# Editing a nanobody against a LIC12192 family protein

The target was a sporadic carbohydrate cluster protein of the LIC12192 family from Actinomycetota, or possibly one domain of it.

Target sequence: MKKLRGYIFARPFMGERAPQHVQNIILRDYCNKKGFELLLAATEYAMPDSSMILESVLDDLDSVDGVVFYSLYQLPTQSKQRSSVYSRALKSGKSLHFAVEGMSITKPSDIDSVEQCLLVKTTLDHCISKVEV

Starting nanobody sequence, numbered sequentially rather than by an antibody scheme: QWQLVESGGGLVQAGGSLRLSCTASGFTAGGLNSGWYRQTAGNEREWVAFIFFNGIPIYADSVKGRFTISRDNAKNTVYLQMNSLKPEDTAVYYCATNAFSLTGSQSWGQGTPVTVSS

Predicted structure:
Amino acid sequence: MKKLRGYIFARPFMGERAPQHVQNIILRDYCNKKGFELLLAATEYAMPDSSMILESVLDDLDSVDGVVFYSLYQLPTQSKQRSSVYSRALKSGKSLHFAVEGMSITKPSDIDSVEQCLLVKTTLDHCISKVEV
Amino acid sequence: QWQLVESGGGLVQAGGSLRLSCTASGFTAGGLNSGWYRQTAGNEREWVAFIFFNGIPIYADSVKGRFTISRDNAKNTVYLQMNSLKPEDTAVYYCATNAFSLTGSQSWGQGTPVTVSS
């Protein structure tokens, strides 16, 4: 059974608030449905834009088969930082998973789908649009 | 006008070597994610090798240990060194650069055909 390190936030992201126990439930559900073993999640610091715990998880990738994020919107906000996350995982032969979105990265073409979601979400957040009557 | 030009394909005997080149014009490809893909008749295009902007290369299992991707920023060129070629490597090889930031893998050239004879 493949073993995935959980990765969750102690802070809001993209205006969303998910308590840590809710994040862990969603990670567990994803792993159970896919047949993965969920390892104890690493919790990112509450400081805005911190990725220090993510860096530590990536430094220890050899001990796991991959990393499962609660959401792909918890990836670093800078595109070069995200590319570093992808390259480190894929170079080591490890997978990245995003429980809310049900997406994963195991090869370069998977990155396109994740990056498109990030682009769409960022664009929508900058637009004030409503359906009102 | 942005262009990618693949070159270096041809006919080679099994066990031989070829070096493919992908030269960008109209833009600087240095610091971009780049990759080589291949396609055989009747099949989907498949990833072969990829090099991230930070220089980290990754390879499909079928070519690992035989192919090497590299980049020369001064020449604005990405290379694929193909050694120990097999008949199964016969395909049209395509280059893509600036993946993930424009329209995904939409920037393809005409491809460079590689034929490996048994």
């Amino acid at each position: 059974m493949k073993k995935l390190r959980g990765y969750i936030f102690a802070r809001p992201f993209m205006g969303e608030r998910a308590p840590q126990h809710v994040q862990n439930i969603i990670l567990r559900d994803y792993c159970n449905k896919k047949g993965f073993e969920l390892l104890l999640a690493a919790t990112e610091y509450a400081m805005p834009d911190s990725s220090m715990i993510l860096e530590s998880v990536l430094d220890d990738l050899d001990s796991v088969d991959g990393v499962v994020f609660y959401s792909l919107y918890q990836l670093p906000t800078q595109s070069k930082q995200r590319s570093s996350v992808y390259s480190r995982a894929l170079k080591s032969g490890k997978s990245l998973h995003f429980a809310v979105e049900g997406m994963s990265i195991t090869k370069p073409s998977d990155i396109d789908s994740v990056e498109q979601c990030l682009l769409v979400k960022t664009t929508l957040d900058h637009c004030i649009s409503k359906v009102e009557v | 006008q942005w262009q990618l030009v693949e070159s270096g394909g041809g006919l080679v005997q099994a066990g031989g070597s070829l070096r493919l080149s992908c030269t960008a014009s109209g833009f600087t490809a240095g610091g971009l994610n780049s990759g080589w893909y291949r396609q055989t008749a009747g099949n989907e295009r498949e990833w072969v090798a990829f090099i991230f902007f930070n220089g980290i290369p990754i390879y499909a299992d079928s070519v690992k240990g035989r192919f090497t991707i590299s980049r020369d920023n001064a020449k604005n060129t990405v290379y694929l060194q193909m050694n120990s070629l097999k008949p199964e490597d016969t395909a049209v090889y395509y280059c893509a650069t600036n993946a993930f930031s424009l329209t995904g893998s939409q920037s393809w050239g005409q491809g460079t055909p590689v034929t490996v004879s048994s």

All structures and binding effects were computed, not measured.

## 1. F50W/P57S

In the binder's CDR2, F50 rested against target P108, and P57 grazed target K91. When F50W/P57S was introduced, the predicted complex was about as tight as before, and the starting design remained the running best. W50 and S57 kept the same contacts, although binder F100 lost its packing against target I111 and D112. A larger ring at position 50 seemed tolerable here but reached no new partner.

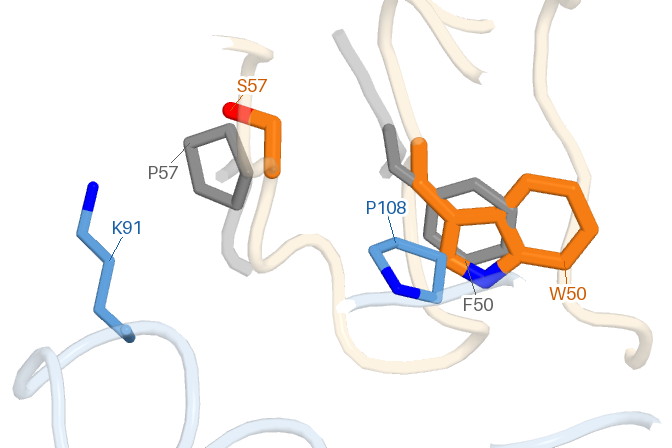
F50W/P57S near target K91 and P108, with old side chains in gray, new ones in orange and target residues in blue. Each close-up shows one of several predicted models, with close polar atoms joined by dashes; only those that persist from model to model count as bonds in the text.

## 2. F50S/F53Q/F100I

Binder F50 contacted target P108, F53 lay against target K80 and S83, and F100 in CDR3 covered target I111, D112 and E115. In the prediction, F50S/F53Q/F100I seemed to hurt binding severely. No reliable pose emerged. Removing three aromatic rings probably cost too much packing surface, though their shares could not be separated.

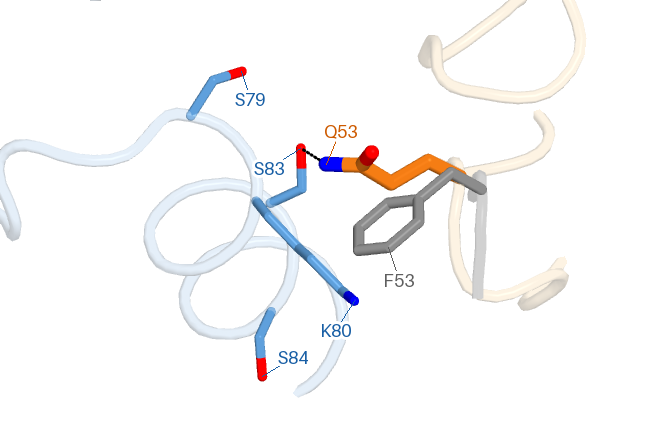
F53Q near target S79, K80, S83 and S84.

## 3. F52L/F53Y/F100E

Binder F52 in CDR2 sat against target Y86, S87 and I111, F53 against target K80 and S83, and F100 against target I111, D112 and E115. The predicted effect on binding, judged against the running best, was a large reduction. The candidate could not be placed with confidence. E100 may have been repelled by the two target carboxylates, but it was not tested alone.

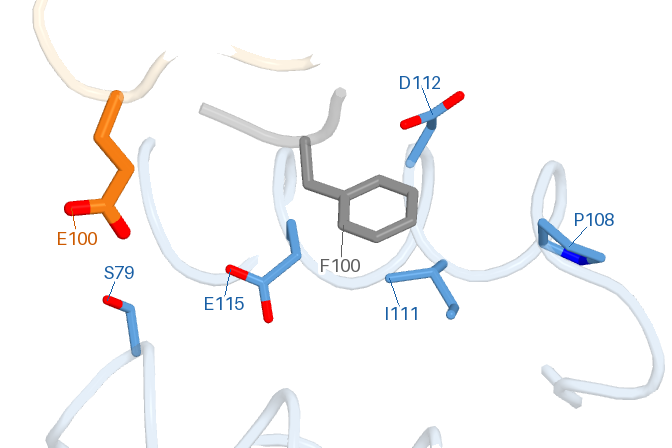
F100E, overlaid on the earlier design's pose, near target I111, D112 and E115.

## 4. F50R/S105A

Binder F50 touched target P108, while S105 in CDR3 had no steady partner. With F50R/S105A in place, the modelled binder appeared to fall far short of the running best. Its pose was uncertain. A charged arginine was plausibly a poor match for the nonpolar proline ring.

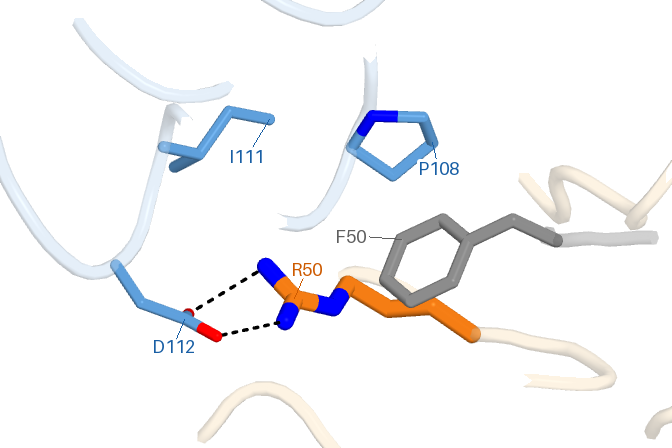
F50R near target P108, I111 and D112.

## 5. N98I

N98, in the binder's CDR3, made no consistent target contact. For this binder, N98I was predicted to hinder binding. No dependable pose resulted, and the contacts did not explain the loss.

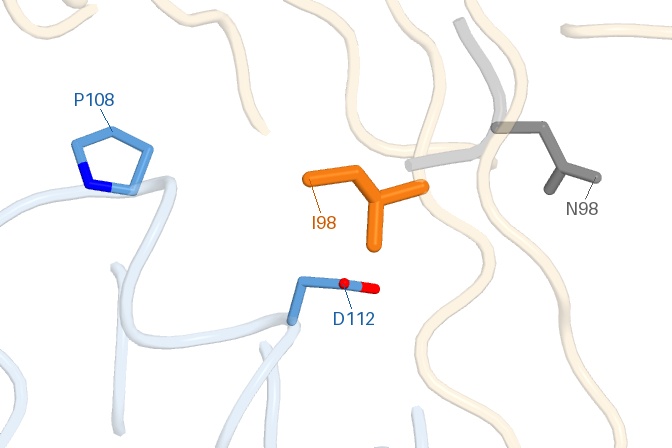
N98I near target P108 and D112.

## 6. F52I/N54S

Binder F52 contacted target Y86, S87 and I111, and binder N54 hydrogen-bonded to the same serine. Our model suggested that F52I/N54S strongly hindered recognition of the target. It gave no trustworthy complex. Branched isoleucine may have fitted poorly where a flat ring had been, and S54 may have been too short to keep the hydrogen bond.

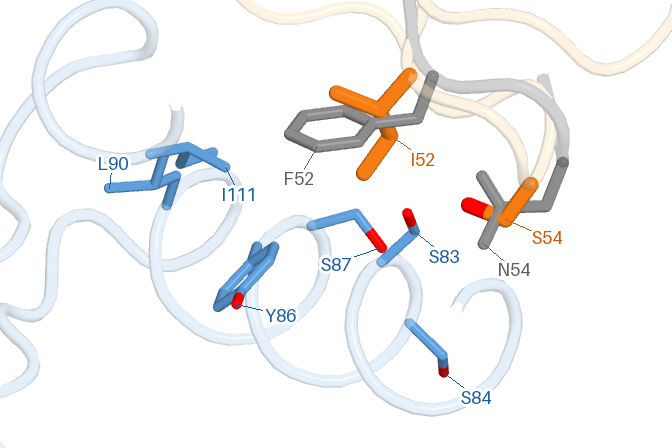
F52I/N54S, overlaid on the earlier design's pose, near target Y86, S87 and I111.

## 7. N33S/F52I/F53G

Binder N33 in CDR1 brushed target S83, F52 met target Y86, S87 and I111, and F53 met target K80 and S83. When these edits were introduced, the predicted complex was far weaker, leaving the starting design as the running best. The binding mode was unresolved. Losing two adjacent rings probably removed packing, and glycine may also have loosened CDR2.

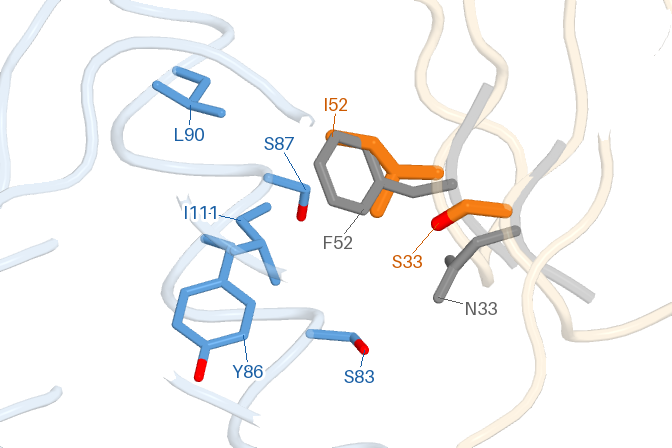
N33S/F52I near target S83, Y86, S87 and I111.

## 8. N54D/N98I/T103P

Binder N54 hydrogen-bonded to target S87, whereas N98 and T103 in CDR3 lacked steady contacts. In the prediction, N54D/N98I/T103P seemed to help binding, and the candidate became the running best. D54 only grazed target S87, I98 lightly touched target P108 and D112, and P103 had no stable partner. Binder F100 gained target Y86 and lost target D112. Because N98I alone had been unfavorable, the gain apparently required at least one companion edit, perhaps through proline stiffening CDR3.

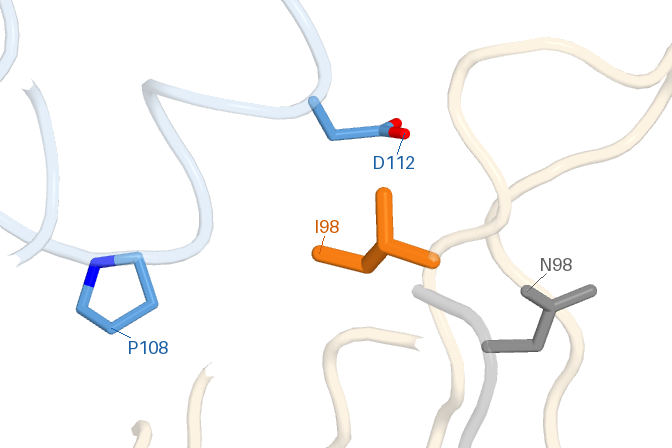
N98I near target P108 and D112.

## 9. Q106T

Binder Q106 in CDR3 made marginal contact with target D112. The computed effect on binding, judged against the running best, was an improvement, and Q106T was carried forward. T106 had no steady contact at this stage, and binder F100 lost its packing against target Y86, so the contacts did not account for the gain.

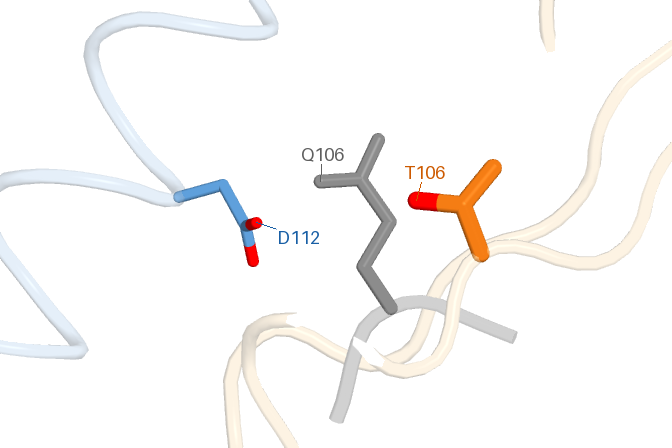
Q106T near target D112.

## 10. F53L/S105G

Binder F53 now rested on target S83, and S105 had no regular partner. With F53L/S105G in place, the modelled binder appeared to outbind the running best, and replaced it. L53 packed against target K80, and G105 brushed target D112 and Q116. Binder N33 and D54 gained hydrogen bonds to target S83 and S87, respectively, and binder F100 reached target S79. Meanwhile, binder I98 lost packing against target D112, as did binder P103 against target E115 and Q116. Leucine suits the aliphatic stem of a lysine and may have let nearby polar groups settle closer, although glycine's flexibility could also have contributed.

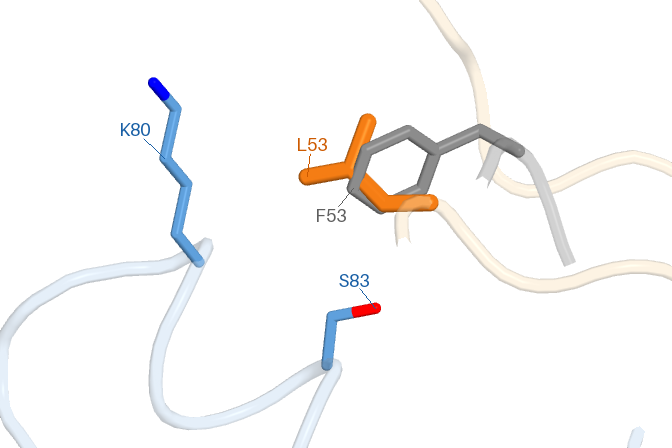
F53L near target K80 and S83.

## 11. N33I/P57T/S101D

Binder N33 hydrogen-bonded to target S83, P57 had no steady contact, and S101 in CDR3 skimmed target S79 and L119. For this binder, N33I/P57T/S101D was predicted to be roughly binding-neutral, and it was not kept. I33 packed against target I111, and the T57 backbone hydrogen-bonded to target K91. D101 formed a salt bridge with target R82 but lay near the like charge of target E115. Binder L53 gained target S83, while binder F100 lost target I111. The new polar contacts may have been offset by the losses at N33 and F100.

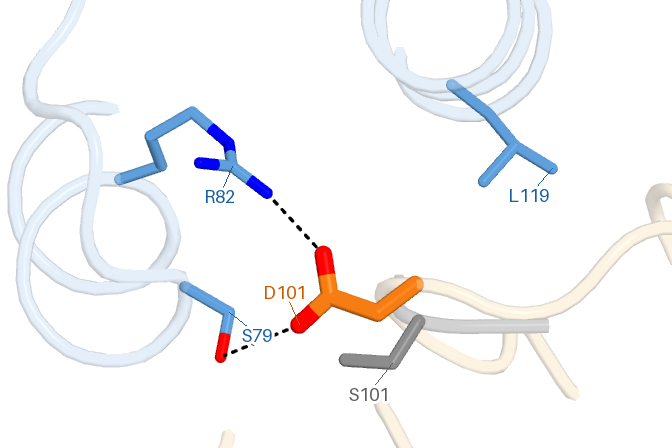
S101D near target S79, R82 and L119.

## 12. A99N/F100L

In the binder's CDR3, A99 had no consistent partner, while F100 spanned target S79, S83, Y86, I111 and E115. Our model suggested that A99N/F100L greatly hindered recognition of the target. N99 found no partner either, and L100 retained only target S83, Y86 and E115. Binder S101 gained a hydrogen bond to target S79, but binder L53 lost target K80. Leucine was probably too small to span this patch, though N99 could also have altered the loop.

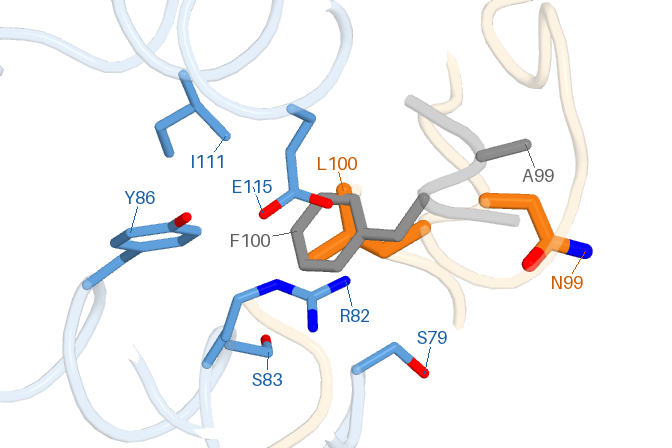
A99N/F100L near target S79, S83, Y86, I111 and E115.

## 13. F52L/D54G

Binder F52 lay against target Y86, S87 and I111, with binder D54 hydrogen-bonded to that serine. When F52L/D54G was introduced, the predicted complex was much weaker. No convincing pose was found. The edits removed both a ring and a hydrogen-bonding side chain, which likely undermined the hold around target S87.

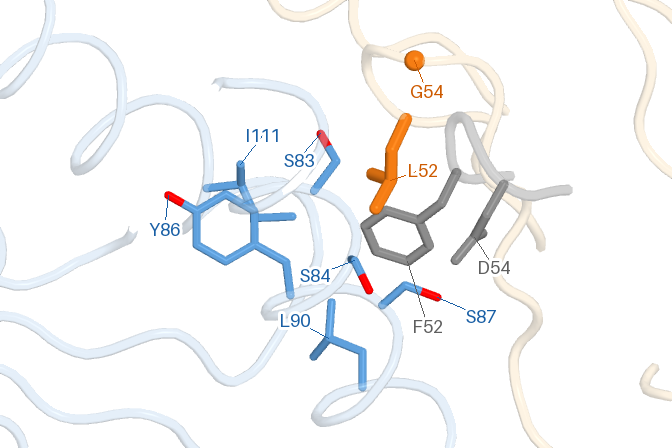
F52L/D54G near target Y86, S87 and I111.

## 14. F52W/G105H

Binder F52 contacted target Y86, S87 and I111, and G105 lightly touched target D112 and Q116. In the prediction, F52W/G105H seemed to hurt binding badly. W52 lay against target S87, L90 and K91, and H105 made no lasting contact. Binder D54 traded its hydrogen bond to target S87 for a salt bridge with target K91, while binder N33 and L53 lost target S83 and K80, respectively. The indole may have been too bulky for the phenylalanine site, displacing its neighbors.

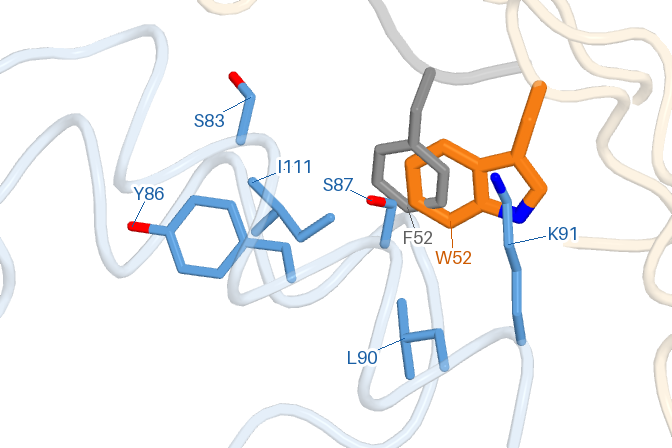
F52W near target Y86, S87, L90, K91 and I111.

## 15. N33Q/F50W/D54S

Binder N33 and D54 hydrogen-bonded to target S83 and S87, respectively, and binder F50 rested on target P108. The predicted effect on binding, judged against the running best, was a steep reduction. The pose could not be established. Since F50W had been tolerated in candidate 1, changing the reach of both hydrogen-bonding residues was the likelier cause, although the backgrounds differed.

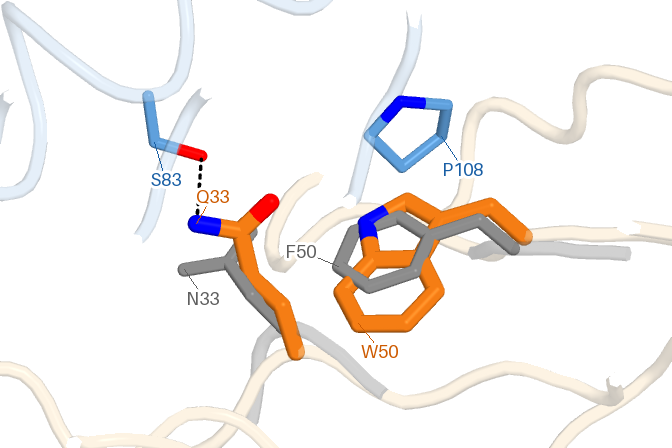
N33Q/F50W near target S83 and P108.

## 16. P57T/I58V/S101D

Binder P57 had no steady partner, I58 in CDR2 packed against target L90, K91 and P108, and S101 grazed target S79 and L119. With P57T/I58V/S101D in place, the modelled binder appeared to outbind the running best, and all three edits were kept. The T57 backbone bonded to target K91, and V58 preserved the isoleucine's contacts. D101 hydrogen-bonded to target S79 and formed a salt bridge with target R82, despite nearby target E115. These polar contacts plausibly helped, but candidate 11 had shared P57T/S101D without benefit, so keeping N33, adding V58 or both apparently mattered.

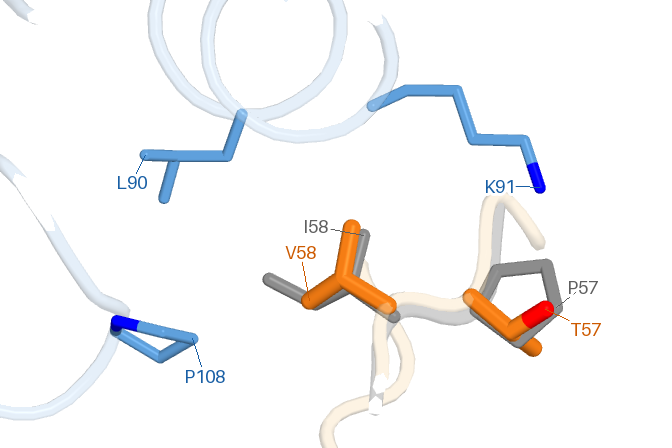
P57T/I58V near target L90, K91 and P108.

## 17. F52S/G104N

Binder F52 sat on target Y86, S87 and I111, and the backbone of G104 in CDR3 hydrogen-bonded to target Q116. For this binder, F52S/G104N was predicted to hinder binding severely. The complex could not be modelled reliably. Serine probably left the largely nonpolar site unfilled, and asparagine may have disfavored a backbone shape open to glycine.

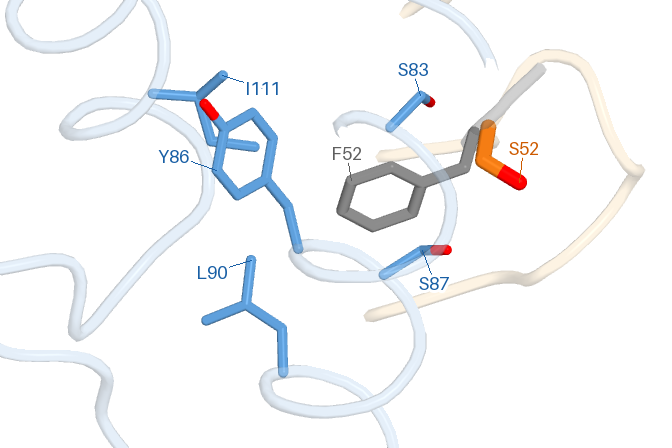
F52S near target Y86, S87, L90 and I111.

## 18. F50Y/F52M/D101N

Binder F50 touched target P108, F52 touched target Y86, S87 and I111, and D101 engaged target S79 and R82 near E115. Our model suggested that F50Y/F52M/D101N strongly hindered recognition of the target. Y50 and M52 kept their predecessors' partners, but N101 merely brushed target L119. Binder L53 gained target S83, and binder V58 lost target K91. Loss of the salt bridge and hydrogen bond likely contributed, and flexible methionine may have packed less well than a ring.

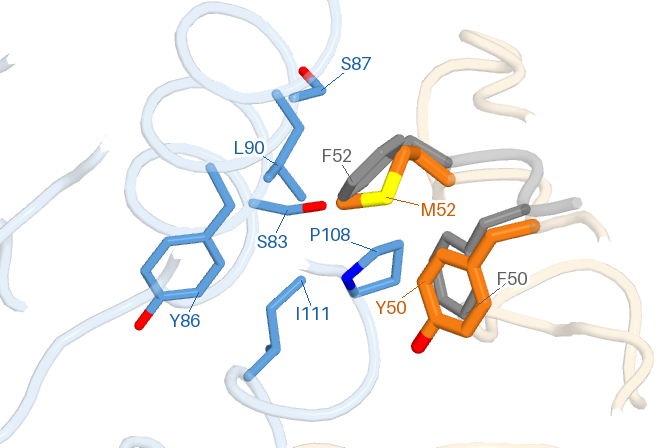
F50Y/F52M near target Y86, S87, P108 and I111.

## Final design and target preferences

Candidate 16 was the best overall, with predicted binding far better than that of the starting design and a confidently modelled interface. It carried F53L/N54D/P57T/I58V/N98I/S101D/T103P/S105G/Q106T.

Final sequence: QWQLVESGGGLVQAGGSLRLSCTASGFTAGGLNSGWYRQTAGNEREWVAFIFLDGITVYADSVKGRFTISRDNAKNTVYLQMNSLKPEDTAVYYCATIAFDLPGGTSWGQGTPVTVSS

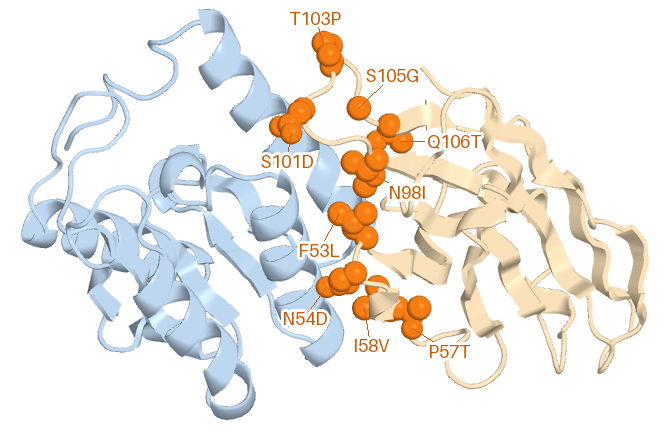
The final complex, with the target in pale blue, the binder in pale orange and side chains that differ from the start as orange spheres.

On this mostly helical site, the predictions favored phenylalanines at binder positions 52 and 100, both against target Y86 and I111. Every candidate replacing either fared far worse, although always with other edits present. Around them, the favored design placed aromatic W47 and F50 against target P108, and Y37 against target S109. Aliphatic side chains completed the packing: L53 on target K80, I56 and V58 around target K91, I98 on target I111 and P103 on target L119.

The predictions also favored short polar side chains, with N33 and D54 bonding to target S83 and S87, and an acidic D101 paired with target R82. T106, the only edit beneficial in isolation, hydrogen-bonded to target D112 in the final model. The binder backbone added bonds from T57 to target K91 and from L102 and G104 to target Q116.

Subject to the same caution about combined edits, the predictions argued against removing the ring at binder position 50, 52 or 100, enlarging position 52 to tryptophan, placing a charge at 50 or 100, and shortening position 54 to serine or glycine.